A tryptophan projecting from a helix is the landmark of this site on the SAV-6107-like HEPN domain-containing protein from unclassified Candidatus Rokubacteria. The binder is a nanobody. Its structures and changes in binding all come from computer prediction, with nothing measured at the bench.

Target: MRDRLRVVDRSLKDATVTAISDDLRFQTAYEAALQLATIVLAAAGYRSTAQRGHHWVAFEALAEILGPDHREVADYLQQAKDKRHRSHYDAVGEIAESEVKELVVEVRKLKSTVLGWLRQRYPRLAP

Starting nanobody: QVQLQESGGGLVQPGGSLRLSCAASGTLFSINTMGWYRQAPGKERELVASISHDGGALYAESVEGRFTISRDNVKNTLYLQMNSLKPEDTAMYYCRDLRTQSWGQGTQVTVSS

Folding the sequences together gives this model.
């Protein structure tokens, strides 16, 4: 648990480094989001399969576990997953810096939500 | 209008097996994440398993290795194969379309020694 949170913090910091491409910054922030979703799943007692759909199912379950007020951020993360995937296979459209900044902001908000949720539901797991 | 109809519940002895089905209509089943929930008497409804449109699955730890979620996108049907059933699995089981947030009516599973 704490090791995953250290990865989240490092990834969010790395996503602010303007010396690297916006595509890499986006992917780094996206990995932080996935780690946060994994923290929620593991804390709530769920396991995912090692199949290609596990990112999708993790973000769908995020709103089910955290509550319906978090549906919008879960849907947003599904869109981010799709943008990350398309940036490797499409000849059109690079990730814009504004999209990187938006993702970093949303992942920081998600981190705060997850930490608050851990403190309330699973205080032994909270840092 | 989304319609979800569960079937396959019943009474079974511990160690037994059941296969639940959920027929879906009025929804884009082939692109939606589907799930099975259960509610035991006096408890909150809990997610048992979910499956994405392309086969990624999530299981509660309490059922991992015993239950298998699957889907048939041609028949628009969701399945839950339940093996090695325990009395603690006794509950009303519900099909849910996680995209539309729709529920079925439920099918009762009772595991009695």
């Amino acid at each position: 648990m704490r090791d995953r949170l250290r990865v989240v913090d490092r990834s969010l910091k790395d996503a602010t480094v303007t010396a690297i491409s916006d595509d890499l910054r986006f992917q780094t922030a996206y990995e932080a989001a996935l780690q946060l979703a994994t923290i929620v799943l593991a804390a709530a007692g769920y396991r995912s399969t090692a199949q290609r759909g596990h990112h999708w199912v993790a973000f769908e379950a995020l709103a089910e576990i955290l509550g319906p007020d978090h549906r919008e951020v879960a849907d947003y993360l599904q869109q981010a997953k799709d943008k990350r995937h398309r940036s490797h296979y499409d000849a059109v459209g690079e990730i814009a810096e504004s999209e990187v900044k938006e993702l970093v902001v949303e992942v920081r908000k998600l981190k705060s939500t997850v930490l608050g949720w851990l403190r309330q539901r699973y205080p032994r797991l909270a840092p | 209008q989304v319609q979800l109809q569960e079937s396959g519940g019943g009474l079974v002895q511990p160690g037994g097996s059941l296969r639940l089905s959920c027929a879906a209509s009025g929804t884009l089943f082939s692109i939606n994440t589907m799930g099975w929930y259960r509610q035991a008497p006096g408890k909150e409804r809990e997610l048992v398993a979910s499956i994405s449109h392309d086969g990624g699955a999530l299981y509660a730890e309490s059922v991992e290795g015993r239950f298998t979620i699957s889907r048939d996108n041609v028949k628009n049907t969701l399945y839950l194969q339940m093996n090695s059933l325990k009395p603690e699995d006794t509950a009303m089981y519900y099909c849910r379309d996680l995209r539309t947030q729709s529920w079925g009516q439920g099918t009762q599973v009772t595991v009695s020694s």

Numbering is sequential along each chain and follows no antibody scheme. That tryptophan, W56, shares the target's helical surface with V57, E60, A61 and E64, beside a strand running from Y46 to S48. Each step makes one replacement in the parent sequence, the best design so far.

## Step 1: L98→F

In the binder's CDR3, L98 rests against target E64. With phenylalanine, the modelled interface improves, and the replacement is kept. The ring reaches both E60 and E64 of the target, while binder R96 gains packing against that E64. The broader side chain probably covers the helix better.

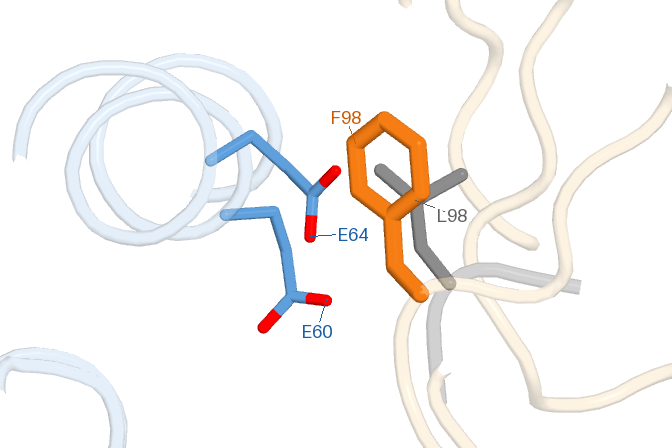
L98→F beside target E60 and E64, with the old side chain gray, the new one orange and target residues blue. These views use one predicted model apiece and draw its polar contacts as dashes; the description keeps to bonds found in a majority of the models.

## Step 2: G56→W

G56 in CDR2 only grazes target A50, R52 and V57. Tryptophan comes out far behind in the prediction. The complex cannot be placed reliably, so crowding by the indole is only a plausible guess.

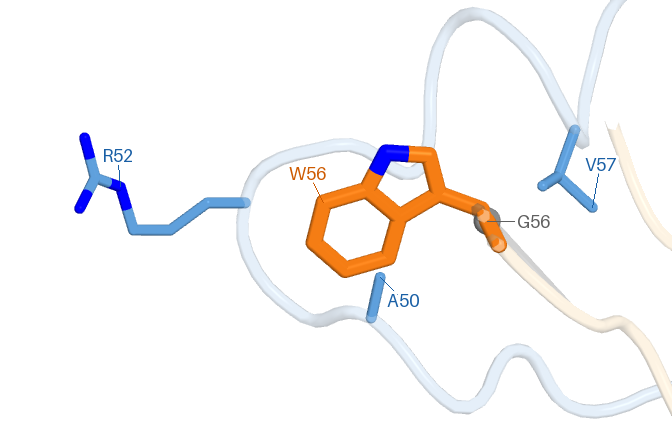
G56→W with target A50, R52 and V57.

## Step 3: S52→N

Binder S52, also in CDR2, lies against target W56. Asparagine is predicted to impair binding. It keeps that contact, adds target V57 and hydrogen-bonds to the backbone of target G53, but binder F98 loses target E60 and binder R99 loses its salt bridge to target D75. Those losses may outweigh the local gains.

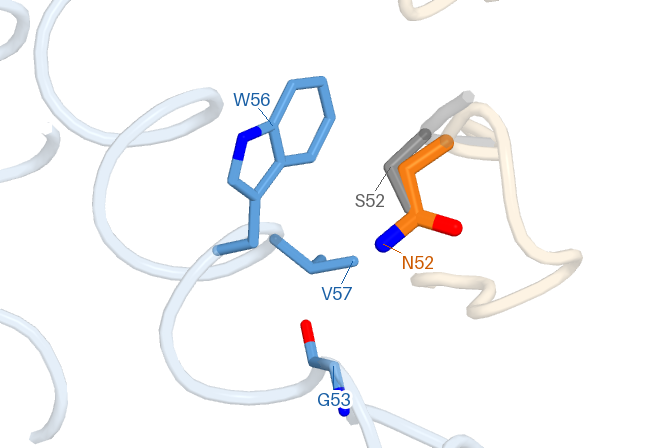
S52→N near target G53, W56 and V57.

## Step 4: Y59→F

Y59 in CDR2 pairs backbone to backbone with target R47 and leans on target T49. Removing its hydroxyl is predicted to be harmless, though no gain, so tyrosine stays. Phenylalanine makes the same contacts, suggesting that the hydroxyl contributes little.

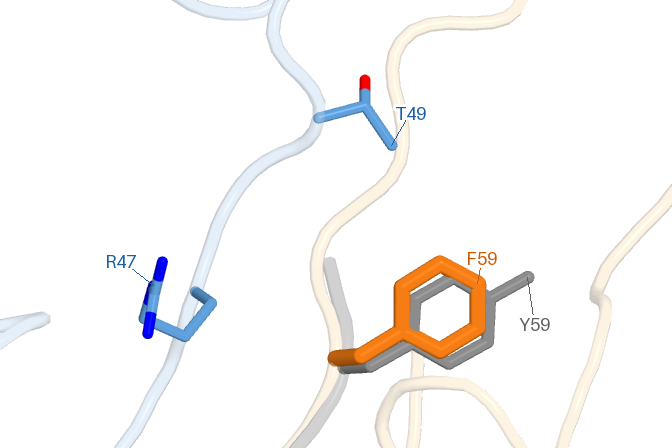
Y59→F alongside target R47 and T49.

## Step 5: T33→P

In CDR1, T33 hydrogen-bonds to target W56 and E60 and packs against the latter. Computed binding goes down sharply with proline. It touches W56 but makes neither bond; binder H53 also loses W56, and binder R96 and F98 stop packing against target E64. Lacking a hydroxyl and an amide hydrogen, proline may disturb both bonding and loop shape.

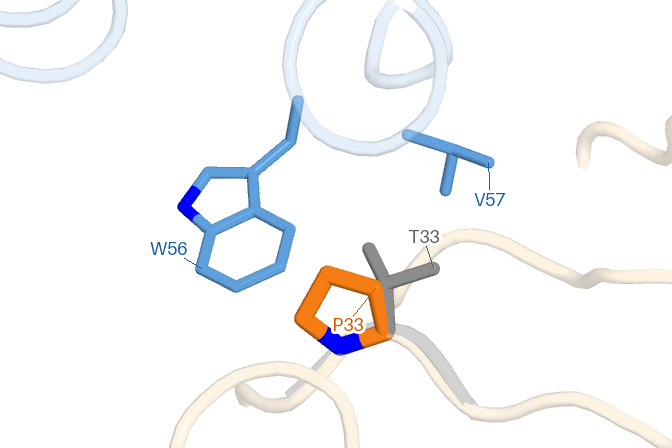
T33→P with target W56 and V57, the old binder laid onto the new pose.

## Step 6: L58→F

L58 in CDR2 sits among target L41, Y46, R47 and S48. The modelled interface deteriorates badly with phenylalanine. The ring trades R47 for target V57 and A61, while binder F98 loses target E60. Rigid bulk between strand and helix may prevent the rest of the binder from seating.

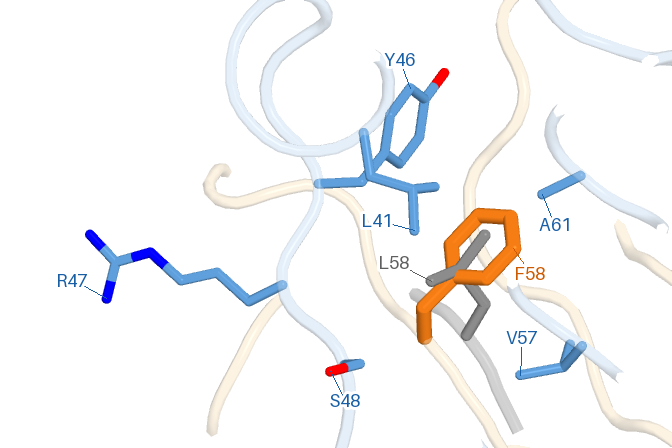
L58→F among target L41, Y46, R47, S48, V57 and A61.

## Step 7: L58→M

The same leucine, against target L41 and the strand, now becomes methionine. This comes out behind in the prediction. Methionine gains target A61 but leaves target R47, which also loses its salt bridge with the binder's own E64. A flexible chain seems less disruptive than a ring, yet perhaps too long.

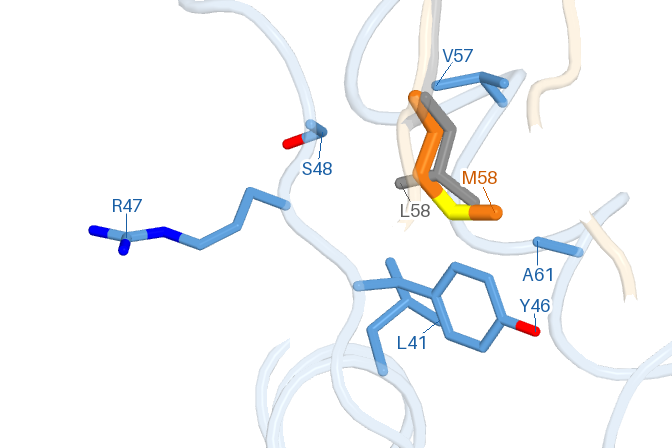
L58→M with target L41, Y46, R47, S48, V57 and A61.

## Step 8: R99→E

R99 in CDR3 forms a salt bridge with target D75 but lies near the similarly positive target R71. Reversing its charge is predicted to be harmful. Glutamate pairs with R71 yet approaches target E60, apparently exchanging one repulsion for another. CDR2 gains contacts, but binder E64 loses its bridge to target R47.

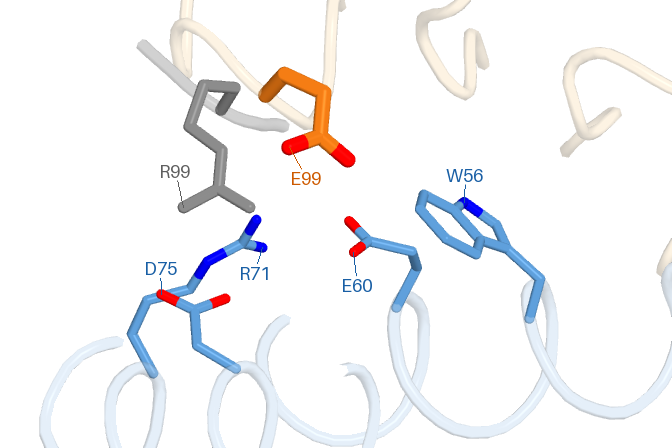
R99→E with target W56, E60, R71 and D75.

## Step 9: Y59→W

Binder Y59 holds the backbone of target R47 and touches target T49. Tryptophan is predicted to improve binding and joins the parent sequence. It preserves the backbone bond and lies along target R47, S48 and T49, while binder L58 gives up R47 and S48 for target V57. Wider coverage of the strand is the likely benefit.

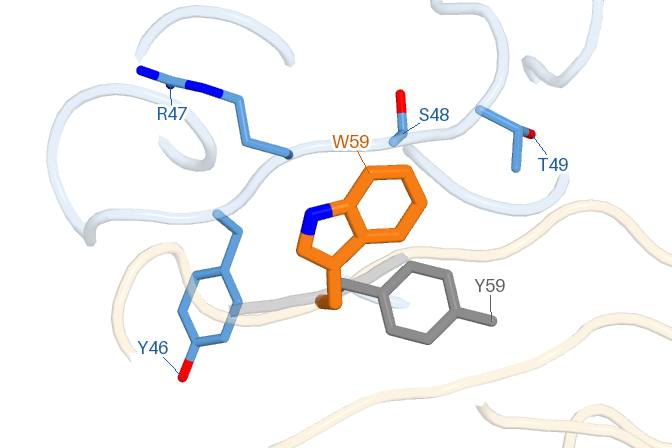
Y59→W beside target Y46, R47, S48 and T49.

## Step 10: G56→A

Binder G56 now just brushes target T49 and V57. Alanine leaves computed binding essentially unchanged, and glycine is retained. The new residue meets target G53, while binder R99 loses its bridge to target D75. There appears to be room for a methyl group, though not an indole.

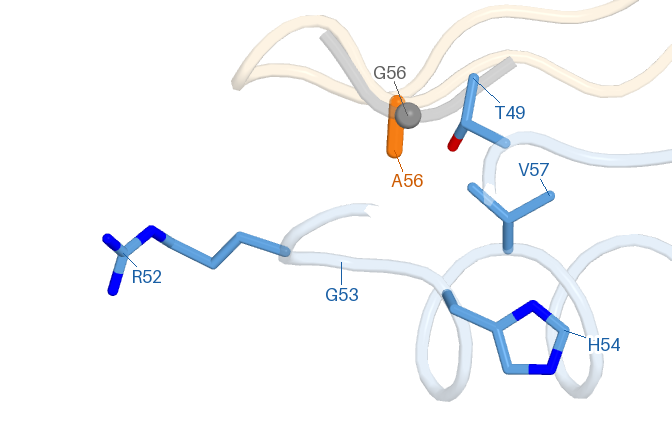
G56→A near target T49, R52, G53, H54 and V57.

## Step 11: L58→T

With W59 next door, binder L58 contacts target L41, Y46 and V57. Threonine comes out ahead in the prediction and is carried forward. It nestles against target S48, V57 and A61, and binder S52 also reaches V57. Given the phenylalanine and methionine results, a compact side chain probably lets CDR2 settle more snugly, although those were tried before W59 arrived.

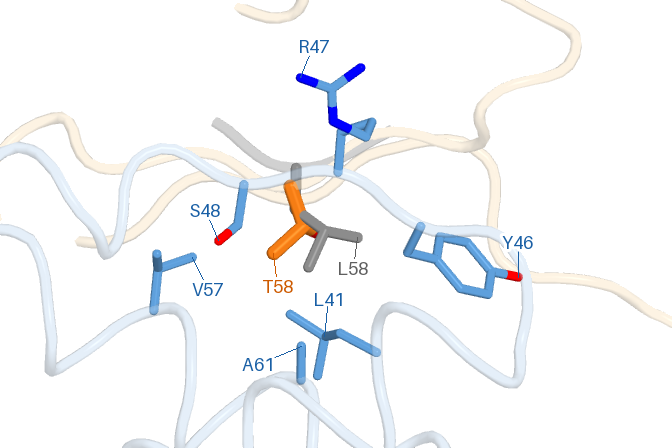
L58→T among target L41, Y46, R47, S48, V57 and A61.

## Step 12: L28→V

L28 in CDR1 makes no lasting contact with the target. Valine comes out level in the prediction and is not adopted. It makes none either, which likely explains the indifference.

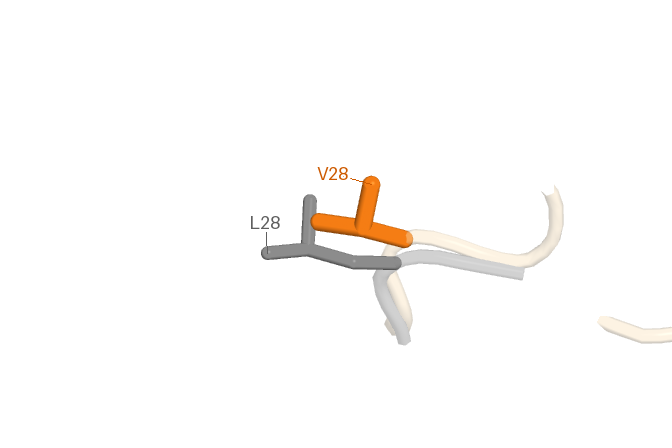
L28→V, with no target residue close enough to draw.

## Step 13: R99→K

In the current parent sequence, binder R99 sits near the positive charge of target R71. The modelled interface is about as good with lysine, so arginine remains. Lysine bridges to target D75 but is still close to R71; the added pairing brings no evident advantage.

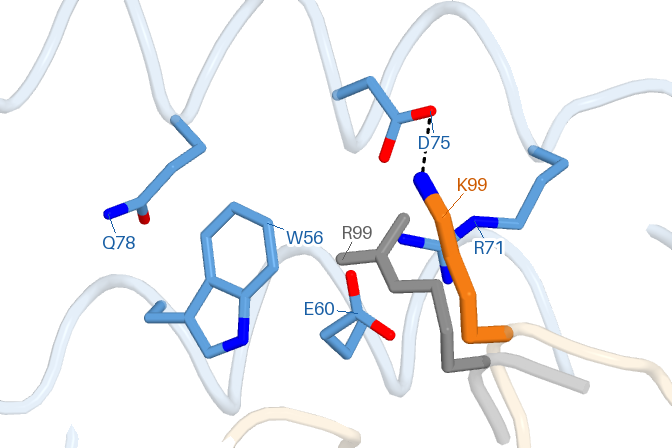
R99→K with target W56, E60, R71, D75 and Q78.

## Step 14: F98→M

Binder F98 spans target E60 and E64. Methionine is predicted to impair binding severely. Like the original leucine, it reaches only E64, and packing is lost between binder T58 and target A61 and between binder R96 and target E64. The flat ring seems to supply support that neither aliphatic chain provides.

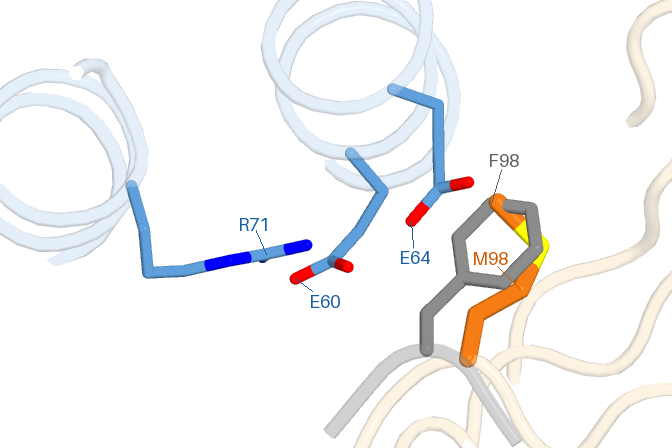
F98→M beside target E60, E64 and R71.

## Step 15: T58→E

Binder T58 is tucked against target S48, V57 and A61. With glutamate, computed binding goes down steeply. No trustworthy arrangement emerges from which to read contacts, but a longer, charged side chain would presumably be costly in this largely nonpolar space.

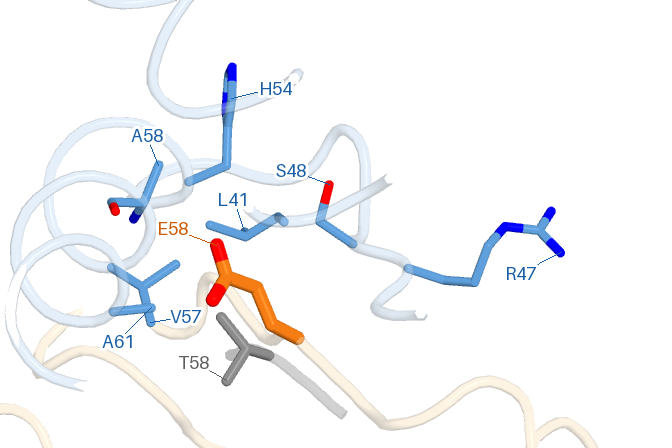
T58→E with surrounding target residues, including L41, S48, V57 and A61.

## Step 16: R96→S

R96 in CDR3 lies against target E64 and forms a salt bridge with it. The modelled interface deteriorates with serine. The short, neutral side chain has no consistent partner on the target, so the lost reach and charge are the likely cause.

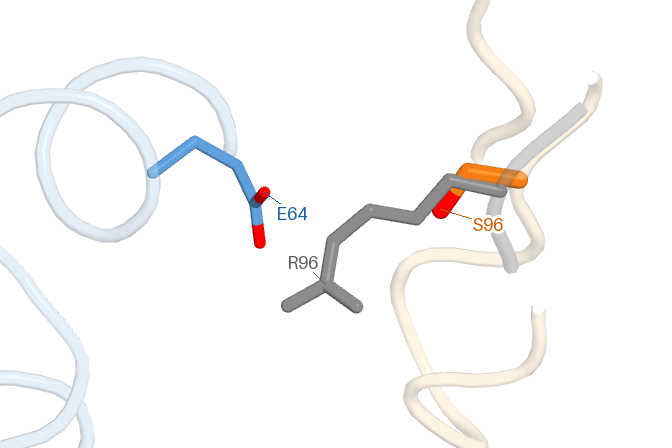
R96→S opposite target E64.

## Step 17: S50→G

S50 in CDR2 has only a glancing contact with target V57. Glycine is predicted to be very harmful. It still skims V57, but the binder shifts: its T33 moves from target E60 to W56, its S52 moves from target V57 to G53, and its Y37 touches target E64 without the former hydrogen bond. The local contact does not explain this; serine may help hold the binder's shape.

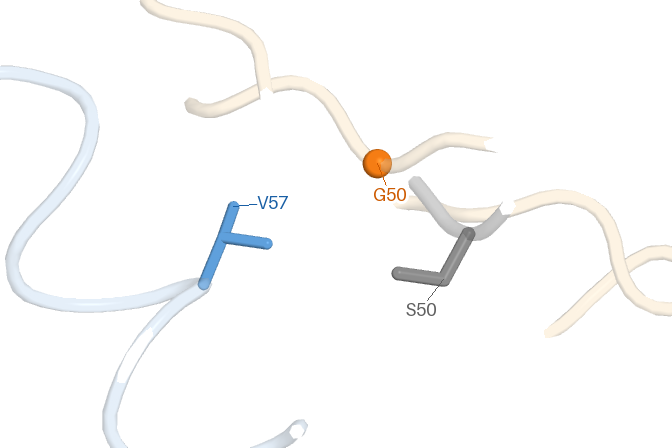
S50→G next to target V57.

## The resulting design

The best design is that of step 11, combining L98→F, Y59→W and L58→T. It comes out far ahead of the starting nanobody in the prediction, with a confidently modelled interface.

Final sequence: QVQLQESGGGLVQPGGSLRLSCAASGTLFSINTMGWYRQAPGKERELVASISHDGGATWAESVEGRFTISRDNVKNTLYLQMNSLKPEDTAMYYCRDFRTQSWGQGTQVTVSS

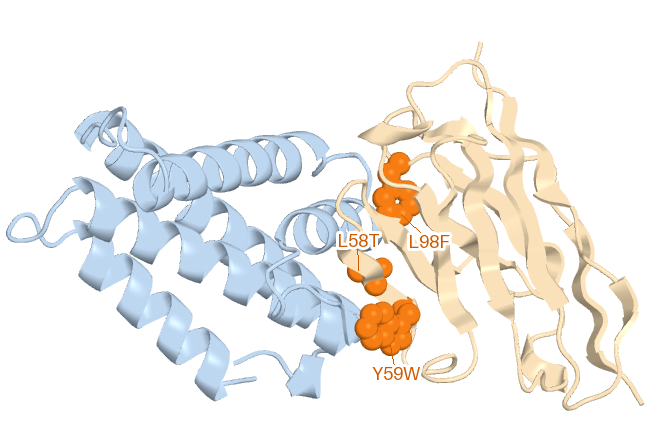
The whole final complex, target pale blue and binder pale orange, with side chains that differ from the start as orange spheres.

## What this target wants

The predictions favor a binder that engages strand and helix together. Along the strand and its flanks, binder A57, W59 and E61 make backbone hydrogen bonds to target T49, R47 and G45, respectively. The preferred side chains here are a broad aromatic at binder position 59 and a compact, uncharged one at 58.

On the helix, they favor an aromatic ring at binder position 98 across target E60 and E64, arginine at binder position 96 to pair with that E64, and the retention of small polar residues at binder positions 33, 50 and 52. Binder H53 covers target W56, though it was never varied, and binder position 99 accepts either arginine or lysine.

In the binder, the predictions argue against great bulk at 56, long or bulky side chains at 58, glutamate at 58 or 99, methionine at 98, proline at 33 and glycine at 50. Extra contacts at one position are worth little if the rest of the interface loosens to make them.